The site to be bound on this thioredoxin family protein, from a member of the Cyanobacteriota, poses a mixed chemical problem. Lysines and an arginine sit close to acidic side chains, and between them lie greasy and aromatic patches, so a binder must match charge in several places while still burying nonpolar surface. The binder is an antibody variable fragment, with one heavy and one light chain. Every structure and every change in binding reported here is a computational model's prediction; none has been measured.

Residues are numbered sequentially along each chain as shown.

Target sequence: MENTTLIGRYAPDFELRGIDDSVHHLARYLEDLKLVGVVFMCNHCPYVGMYLERLKTIQATFQAQGFTLVGINSNDATQFPEDSFDQMKIFAAERQLNFPYLRDDTQDVARSFHAEKTPQVFLINHQSVICYGGGIDDDPQNGSTIPHRYLEDAILEILRGKAVSVTSGPAVGCSIKWRT

Starting antibody, heavy and light chains: VH: DVQLQESGPSLVKPSQTLSLTCSVTGDSVSEDIWSWIRKFPGNRLEYMGYVNDVGHTYYNPSLKSRISITRDTSKNQYYLDLNSVTTEDTATYYCANIDIGYWGQGTLVTVSA VL: DIVLTQSPATLSVTPGNSVSLSCRASQSIYNYLHWYQQKSHESPRLLIKYAQFLESGIPSRFRGRGRGTRFRLSINSVETEDFGMYFCQQAYKLPYTFGGGTKLEIK

Co-folded model of the target and the binder:
Amino acid sequence: MENTTLIGRYAPDFELRGIDDSVHHLARYLEDLKLVGVVFMCNHCPYVGMYLERLKTIQATFQAQGFTLVGINSNDATQFPEDSFDQMKIFAAERQLNFPYLRDDTQDVARSFHAEKTPQVFLINHQSVICYGGGIDDDPQNGSTIPHRYLEDAILEILRGKAVSVTSGPAVGCSIKWRT
Amino acid sequence: DVQLQESGPSLVKPSQTLSLTCSVTGDSVSEDIWSWIRKFPGNRLEYMGYVNDVGHTYYNPSLKSRISITRDTSKNQYYLDLNSVTTEDTATYYCANIDIGYWGQGTLVTVSA
Amino acid sequence: DIVLTQSPATLSVTPGNSVSLSCRASQSIYNYLHWYQQKSHESPRLLIKYAQFLESGIPSRFRGRGRGTRFRLSINSVETEDFGMYFCQQAYKLPYTFGGGTKLEIK
Repeated sequence: MENTTLIGRYAPDFELRGIDDSVHHLARYLEDLKLVGVVFMCNHCPYVGMYLERLKTIQATFQAQGFTLVGINSNDATQFPEDSFDQMKIFAAERQLNFPYLRDDTQDVARSFHAEKTPQVFLINHQSVICYGGGIDDDPQNGSTIPHRYLEDAILEILRGKAVSVTSGPAVGCSIKWRT
Repeated sequence: DVQLQESGPSLVKPSQTLSLTCSVTGDSVSEDIWSWIRKFPGNRLEYMGYVNDVGHTYYNPSLKSRISITRDTSKNQYYLDLNSVTTEDTATYYCANIDIGYWGQGTLVTVSA
Repeated sequence: DIVLTQSPATLSVTPGNSVSLSCRASQSIYNYLHWYQQKSHESPRLLIKYAQFLESGIPSRFRGRGRGTRFRLSINSVETEDFGMYFCQQAYKLPYTFGGGTKLEIK
């Protein structure tokens, strides 16, 4: 079995409509920011629900340092209408999402990132290079254990100009709902 | 497409361990969340816990340390062990992926001396 | 734990008439509410997920509504195959919880 990893490669560019009804370009984000975290997510995955507040905390913690998360919903909205663009707007308003949330209707962006899970994060530095790909941490239930904070640690390392020590933590999540 | 099937003993004596197997076809237990749910006489349903795609578990606090959920990805199966059972554990046990709505047929387990 | 209260406990109806079942949550669960049908000796069958979205293969006579703490399942023109138990389930916080059920029976 071959796992294809994009670590160290240039990120696929994308141009996607956001819930603000504007078009968002990865290249435009990278002109202005030091680091972008692309999060493949959906409205109703249990894992997205478990991690949502931690993702919002990461956004709030690092945004002033030239970082942003960019959420992408790639689920097939024909079979799963709860993931439609209109439902994304309702989700973001109710959950007070603090980062952009984009619709990948063709699923081309998810395929080009080789995304498999929601949530799954790819960190892209200002040189458009993928430096991290994987999960948020190893403690989805946010229990009493001491978690390995894969995503937060990678963000800190990149913003400090260091090499990422763990470039891929396991992505715990629901499978992306592909069109058939 | 996806099918789940419970198997194991239908009768367990008090203080013993109830052990059940869920066999999954049409999907992989190495992906998503796989749950155990039970239905008591009188139609009360209780969510017992899950094992996820990396082998981590959640257990309902109502079951305390009596429950264990494990998996074997090579057999595409996951398992329930419930220790120190009493007659109050008599129920129909279901395996399920409730995120996508697939449930097994259920297996009645009676705890009786 | 989030408590789901279903009412009525039993609903008797003549086929062809319409019915409505209620589920109330002890706290807001947004739209993280599923409806199941369970007939005797069968596993639960998912009808509606996230309060309003009909599962593939479920007849359009089933309709879900609600958000927050109050939810309803409606069945227009009940058919003989619709008799059985109906459960709501919240999928917002662990442990997930179920309502006590509504039995839909022929009158």

In the starting model, the heavy chain covers the target's Pro46, Tyr47, Lys117, Val172 and Ser175, while the light chain covers His44, Glu82, Glu94 and Arg95. This antibody is the first reference.

One variant combines heavy Tyr58Ile with light Phe53Met/Tyr96Gly. In the reference, heavy Tyr58 (CDR-H2) lies against target Gln141, light Phe53 (CDR-L2) is buried against Pro81, Glu82 and Gln87, and light Tyr96 (CDR-L3) only grazes Pro46. Computed binding goes down sharply, and the reference stands. The model finds no reliable placement for this variant, so no new contacts can be read. Two aromatic rings and most of a third side chain's bulk are gone, which probably costs buried surface, but the three edits cannot be separated.

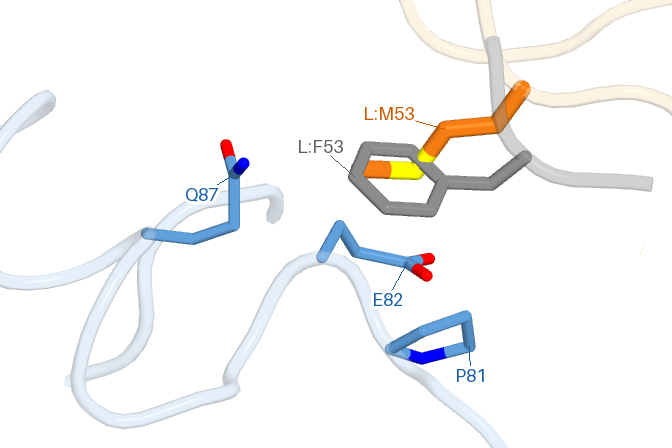
Close-up of light Phe53Met beside target residues Pro81, Glu82 and Gln87, with the old side chain in gray, the new one in orange and the target in blue. Each close-up shows one of several predicted models, with close polar atoms joined by dashes; the text follows the consensus of the predictions, so the two can differ.

The next variant joins heavy His56Asn/Asp99Met with light Ala91Ser. Heavy His56 (CDR-H2) touches target Asp138 and hydrogen-bonds to its backbone; heavy Asp99 (CDR-H3) has only marginal contact with His44, Pro46, Cys174 and Lys177; light Ala91 (CDR-L3) has no lasting contact. The set is predicted to be tolerated, with binding about level, and the reference is kept. Asn56 retains only a trace of the Asp138 contact, while Met99 settles against Pro46, a plausible nonpolar match. Elsewhere, heavy Ile33 loses Pro46 and heavy Asp53 loses Val172, so gains and losses may cancel.

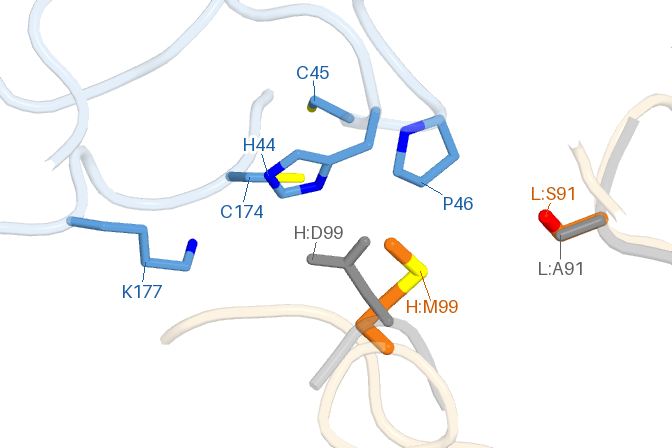
Close-up of heavy Asp99Met and light Ala91Ser with target residues His44, Cys45, Pro46, Cys174 and Lys177.

Heavy Asp32Arg is then combined with light Tyr32Gly/Phe53Lys. Heavy Asp32 (CDR-H1) hydrogen-bonds to target Ser175, including its backbone. Light Tyr32 (CDR-L1) rests on His44 and hydrogen-bonds to Arg95 and to the backbone of Asn43, and light Phe53 fills its place by Pro81, Glu82 and Gln87. The combination is strongly disfavored by the calculation and is not carried forward. Again the model gives no dependable pose. Placing an arginine in a region that holds Lys117 and Lys177 likely introduces repulsion, though the loss of two light-chain aromatics could matter as much.

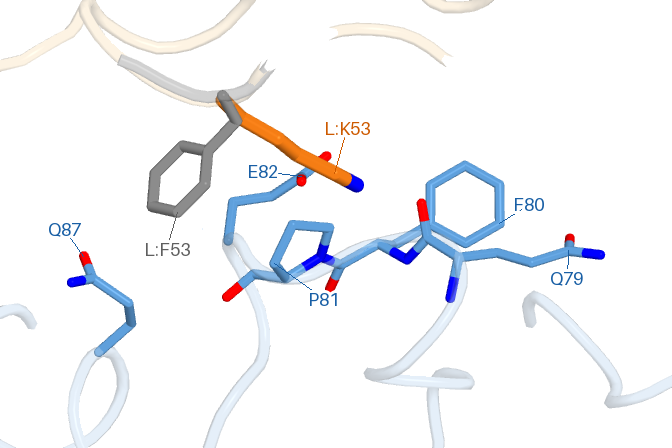
Close-up of light Phe53Lys, laid onto the earlier design's pose, with target residues Gln79, Phe80, Pro81, Glu82 and Gln87.

Another variant carries heavy Tyr50Ser with light Tyr50Trp/Tyr92His. Heavy Tyr50 (CDR-H2) leans on target Met50 and hydrogen-bonds to Gln141. Light Tyr50 (CDR-L2) covers His44 and Glu82 and hydrogen-bonds to the backbone of His44, while light Tyr92 (CDR-L3) makes slight contact with Arg95. Predicted affinity holds roughly steady, and the reference remains in place. Heavy Ser50 loses its target contacts, but light Trp50 still covers His44 and Glu82, as another large aromatic plausibly can. His92 keeps its slight contact. Heavy Asp32 also gains a salt bridge with Lys177, and heavy Asp53 trades contact with Val172 for contact with Lys117.

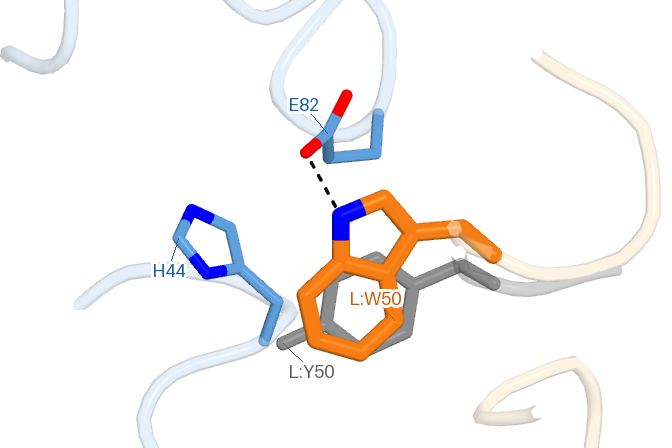
Close-up of light Tyr50Trp with target residues His44 and Glu82.

Heavy Asn52Asp is made alone. Asn52 (CDR-H2) lies against target Tyr47 and hydrogen-bonds to it. The variant is predicted to bind more tightly, and it becomes the new reference. Asp52 keeps both interactions with Tyr47 and adds contact with Val172, while heavy Tyr50 gains a hydrogen bond to Tyr47. Asp is close to Asn in size, so the edit probably preserves the local fit while adding a negative charge; the contacts do not show which change matters most.

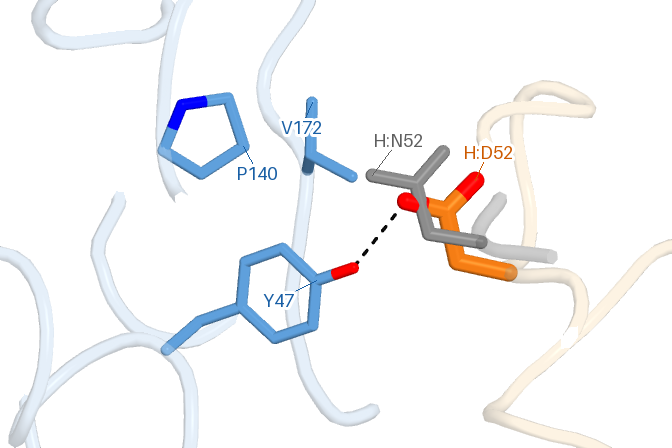
Close-up of heavy Asn52Asp with target residues Tyr47, Pro140 and Val172.

Light Tyr50Asp is also a lone edit, at the position where Tyr50 covers target His44 and Glu82 and hydrogen-bonds to the backbone of His44. It is predicted to be severely damaging, and the reference is unchanged. No trustworthy pose emerges. The likely reason is that a small, negatively charged side chain replaces a broad aromatic one beside the acidic Glu82.

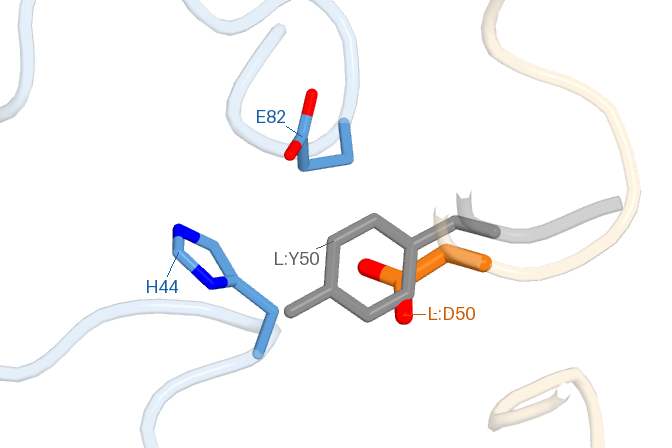
Close-up of light Tyr50Asp with target residues His44 and Glu82.

Heavy Asp52Val comes next, with light Tyr30Leu/Tyr32Asp. Asp52 contacts target Tyr47 and Val172 and hydrogen-bonds to Tyr47; light Tyr30 (CDR-L1) lies over Glu94 and Arg95; light Tyr32 spans Asn43, His44 and Arg95. Predicted affinity falls, and the edits are set aside. Val52 still touches Tyr47 but cannot hydrogen-bond through its nonpolar side chain. Leu30 keeps Arg95 but not Glu94, and Asp32 gains a salt bridge with Arg95 and a hydrogen bond to His44 while giving up Asn43. Two smaller gains, a hydrogen bond from the heavy Glu31 backbone to Lys117 and contact between heavy His56 and Val172, evidently do not compensate. Lost polar and aromatic contacts may explain the drop, without showing which edit is responsible.

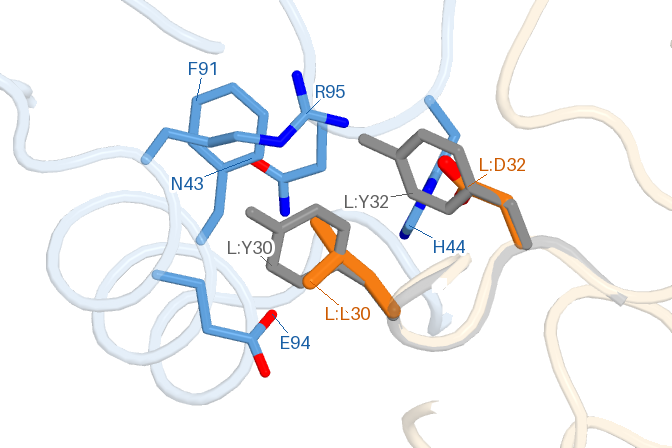
Close-up of light Tyr32Asp and Tyr30Leu with target residues Asn43, His44, Phe91, Glu94 and Arg95.

Heavy Tyr50Met/Asp52Tyr is paired with light Phe53Ile. Heavy Tyr50 now lies against target Tyr47 and hydrogen-bonds to both Tyr47 and Gln141; Asp52 engages Tyr47 and Val172; light Phe53 holds its site by Pro81, Glu82 and Gln87. The variant is predicted to bind far more weakly, so the reference carries on. Its pose is too uncertain to yield contacts. A bulky Tyr in place of the compact, charged Asp52 may disturb the fit, but the other two edits also remove aromatic rings.

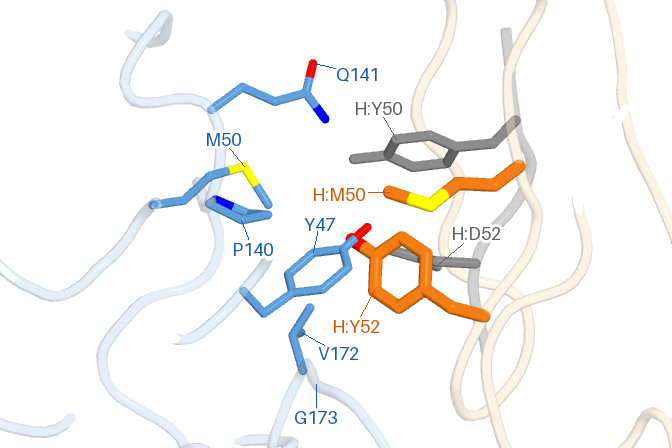
Close-up of heavy Asp52Tyr and Tyr50Met with target residues Tyr47, Met50, Pro140, Gln141, Val172 and Gly173.

The light chain alone changes in Tyr50Phe/Phe53Trp/Leu94Glu. Tyr50 covers target His44 and Glu82, Phe53 lies by Pro81, Glu82 and Gln87, and Leu94 (CDR-L3) sits against Met50. Computed binding drops steeply, and none of the three edits is retained. With no reliable pose, the fault cannot be assigned. Glu94 does put a charge where a nonpolar side chain had met Met50, a probable mismatch.

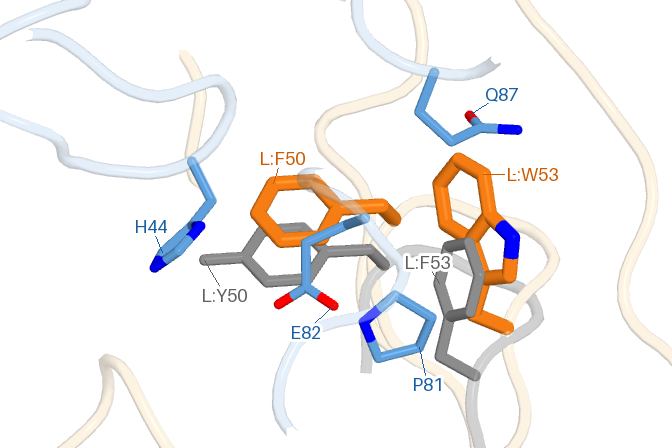
Close-up of light Phe53Trp and Tyr50Phe with target residues His44, Pro81, Glu82 and Gln87.

Heavy Tyr58Phe is tried by itself, Tyr58 being in contact with target Gln141. The calculation puts it about even with the reference, which is kept. Phe58 maintains the Gln141 contact, suggesting that the ring matters more here than the hydroxyl.

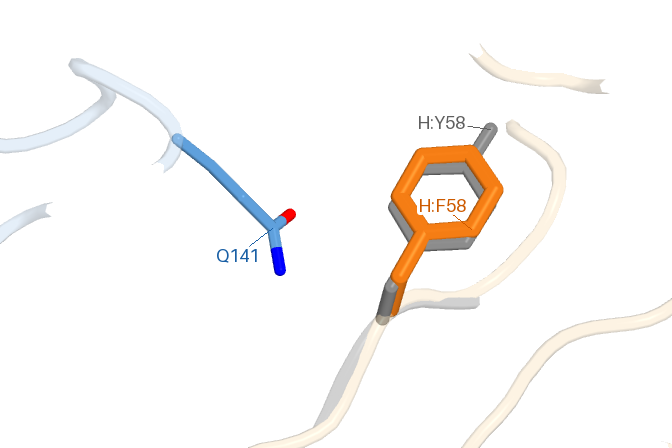
Close-up of heavy Tyr58Phe with target residue Gln141.

Heavy Tyr50Asn is joined by light Tyr32Gln/Tyr96His. Heavy Tyr50 engages target Tyr47 and Gln141, light Tyr32 engages Asn43, His44 and Arg95, and light Tyr96 grazes Pro46. The edits are predicted to be highly damaging together, and the reference persists. Asn50 and His96 find no lasting partner, and Gln32 keeps only a hydrogen bond to His44. Heavy Asp52 also loses its packing against Tyr47, and the heavy Thr57 backbone loses its hydrogen bond to Gln141. The shared loss of aromatic surface is a likely cause, though no single edit can be blamed.

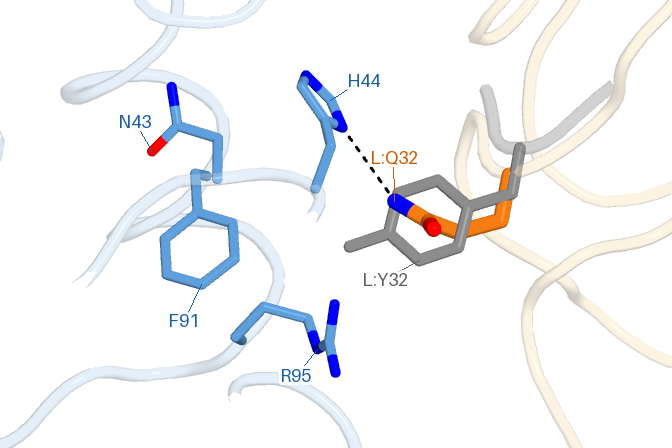
Close-up of light Tyr32Gln with target residues Asn43, His44, Phe91 and Arg95.

Heavy Trp34Leu/His56Arg/Asp99Glu are introduced together. Trp34 (CDR-H1) has no lasting target contact, His56 has slight contact with target Asp138, and Asp99 forms a salt bridge with Lys177. This set is predicted to be advantageous, and all three edits enter the new reference. Leu34 still makes no direct contact. Arg56 reaches Asp138, Pro140 and Val172, and Glu99 keeps the Lys177 salt bridge while adding contact with Cys174. Heavy Asp32 gains a salt bridge with Lys117 and contacts with Cys174 and Ser175. Longer side chains with suitable charges probably help, but the three contributions remain unresolved.

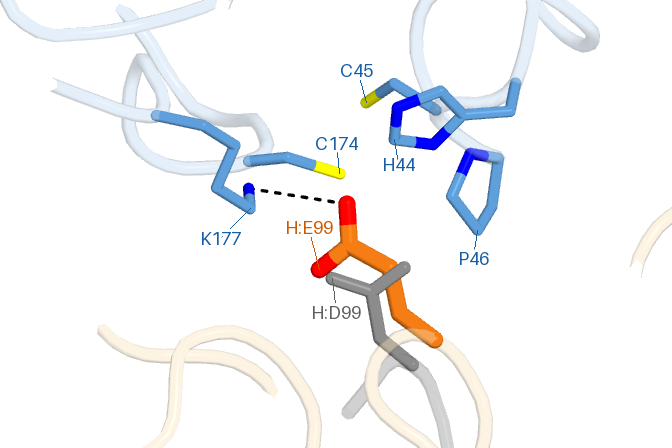
Close-up of heavy Asp99Glu with target residues His44, Cys45, Pro46, Cys174 and Lys177.

Heavy Val54Asp stands alone, replacing a CDR-H2 side chain that rests on target Val172. Predicted affinity rises, and Asp54 is carried forward. The new residue has only faint contact with Lys117 and Ala171. Heavy Asp32 shifts its salt bridge from Lys117 to Lys177, heavy Tyr50 loses its hydrogen bond to Gln141, and Arg56 loses Asp138. The contacts do not clearly account for the gain; a negative charge near Lys117 is a plausible contributor.

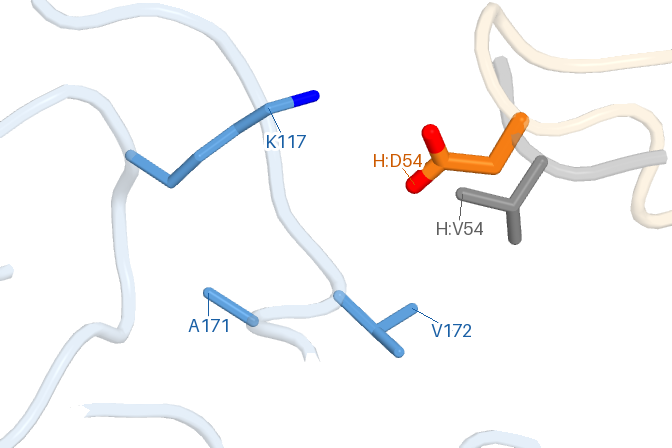
Close-up of heavy Val54Asp with target residues Lys117, Ala171 and Val172.

Heavy Ile100Tyr changes a CDR-H3 residue that lies against target Phe80. Binding is computed to be essentially unchanged, and the reference keeps Ile100. Tyr100 holds Phe80 and also touches Lys177, as does Glu99, yet these additions bring no clear predicted benefit. Both side chains can offer nonpolar surface to Phe80, which may be why the swap is neutral.

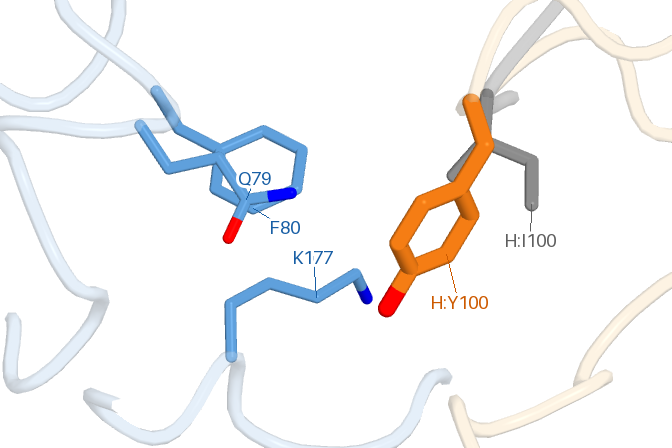
Close-up of heavy Ile100Tyr with target residues Gln79, Phe80 and Lys177.

The best design is therefore the one carrying heavy Trp34Leu/Asn52Asp/Val54Asp/His56Arg/Asp99Glu, with the light chain unchanged. It is predicted to bind far more tightly than the starting antibody.

Best design, heavy and light chains: VH: DVQLQESGPSLVKPSQTLSLTCSVTGDSVSEDILSWIRKFPGNRLEYMGYVDDDGRTYYNPSLKSRISITRDTSKNQYYLDLNSVTTEDTATYYCANIEIGYWGQGTLVTVSA VL: DIVLTQSPATLSVTPGNSVSLSCRASQSIYNYLHWYQQKSHESPRLLIKYAQFLESGIPSRFRGRGRGTRFRLSINSVETEDFGMYFCQQAYKLPYTFGGGTKLEIK

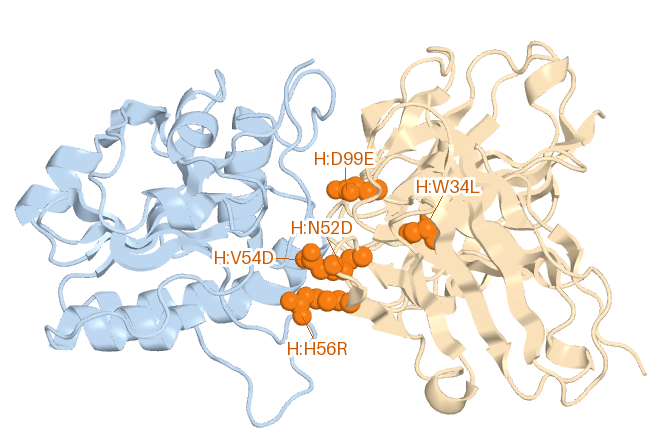
The whole final complex, with the target in pale blue, the binder in pale orange and the side chains that differ from the start as orange spheres.

What the predictions favor is a heavy chain rich in acidic groups facing the target's lysines. Asp32 and Glu99 pair with Lys177, and Asp53, never varied, pairs with Lys117. Asp is favored at heavy 52, where it meets Tyr47, and at 54, where the benefit is clearer than its cause. Arg56 arrives within a favorable set, so its own share is unknown. Heavy 58 suits an aromatic ring beside Gln141, and heavy 100 accepts Ile or Tyr against Phe80. Heavy Tyr50 contacts Tyr47, but its importance is unsettled: Ser is tolerated in one combination, while Met and Asn appear in damaging ones.

On the light chain, position 50 calls for a large aromatic over His44 and Glu82; Asp is the clearest change to avoid. Phe53 is best left alone, since Met, Lys, Ile and Trp all occur in strongly disfavored sets, though never by themselves. Tyr30 and Tyr32 also merit caution, with the same doubt about individual effects. Lys49 and Arg67, both untested, offer positive charge to Glu82 and Glu94. The predictions thus favor matching charge to charge while keeping the aromatic contacts, and they give reason to avoid a positive charge near the lysines or an acidic one beside Glu82.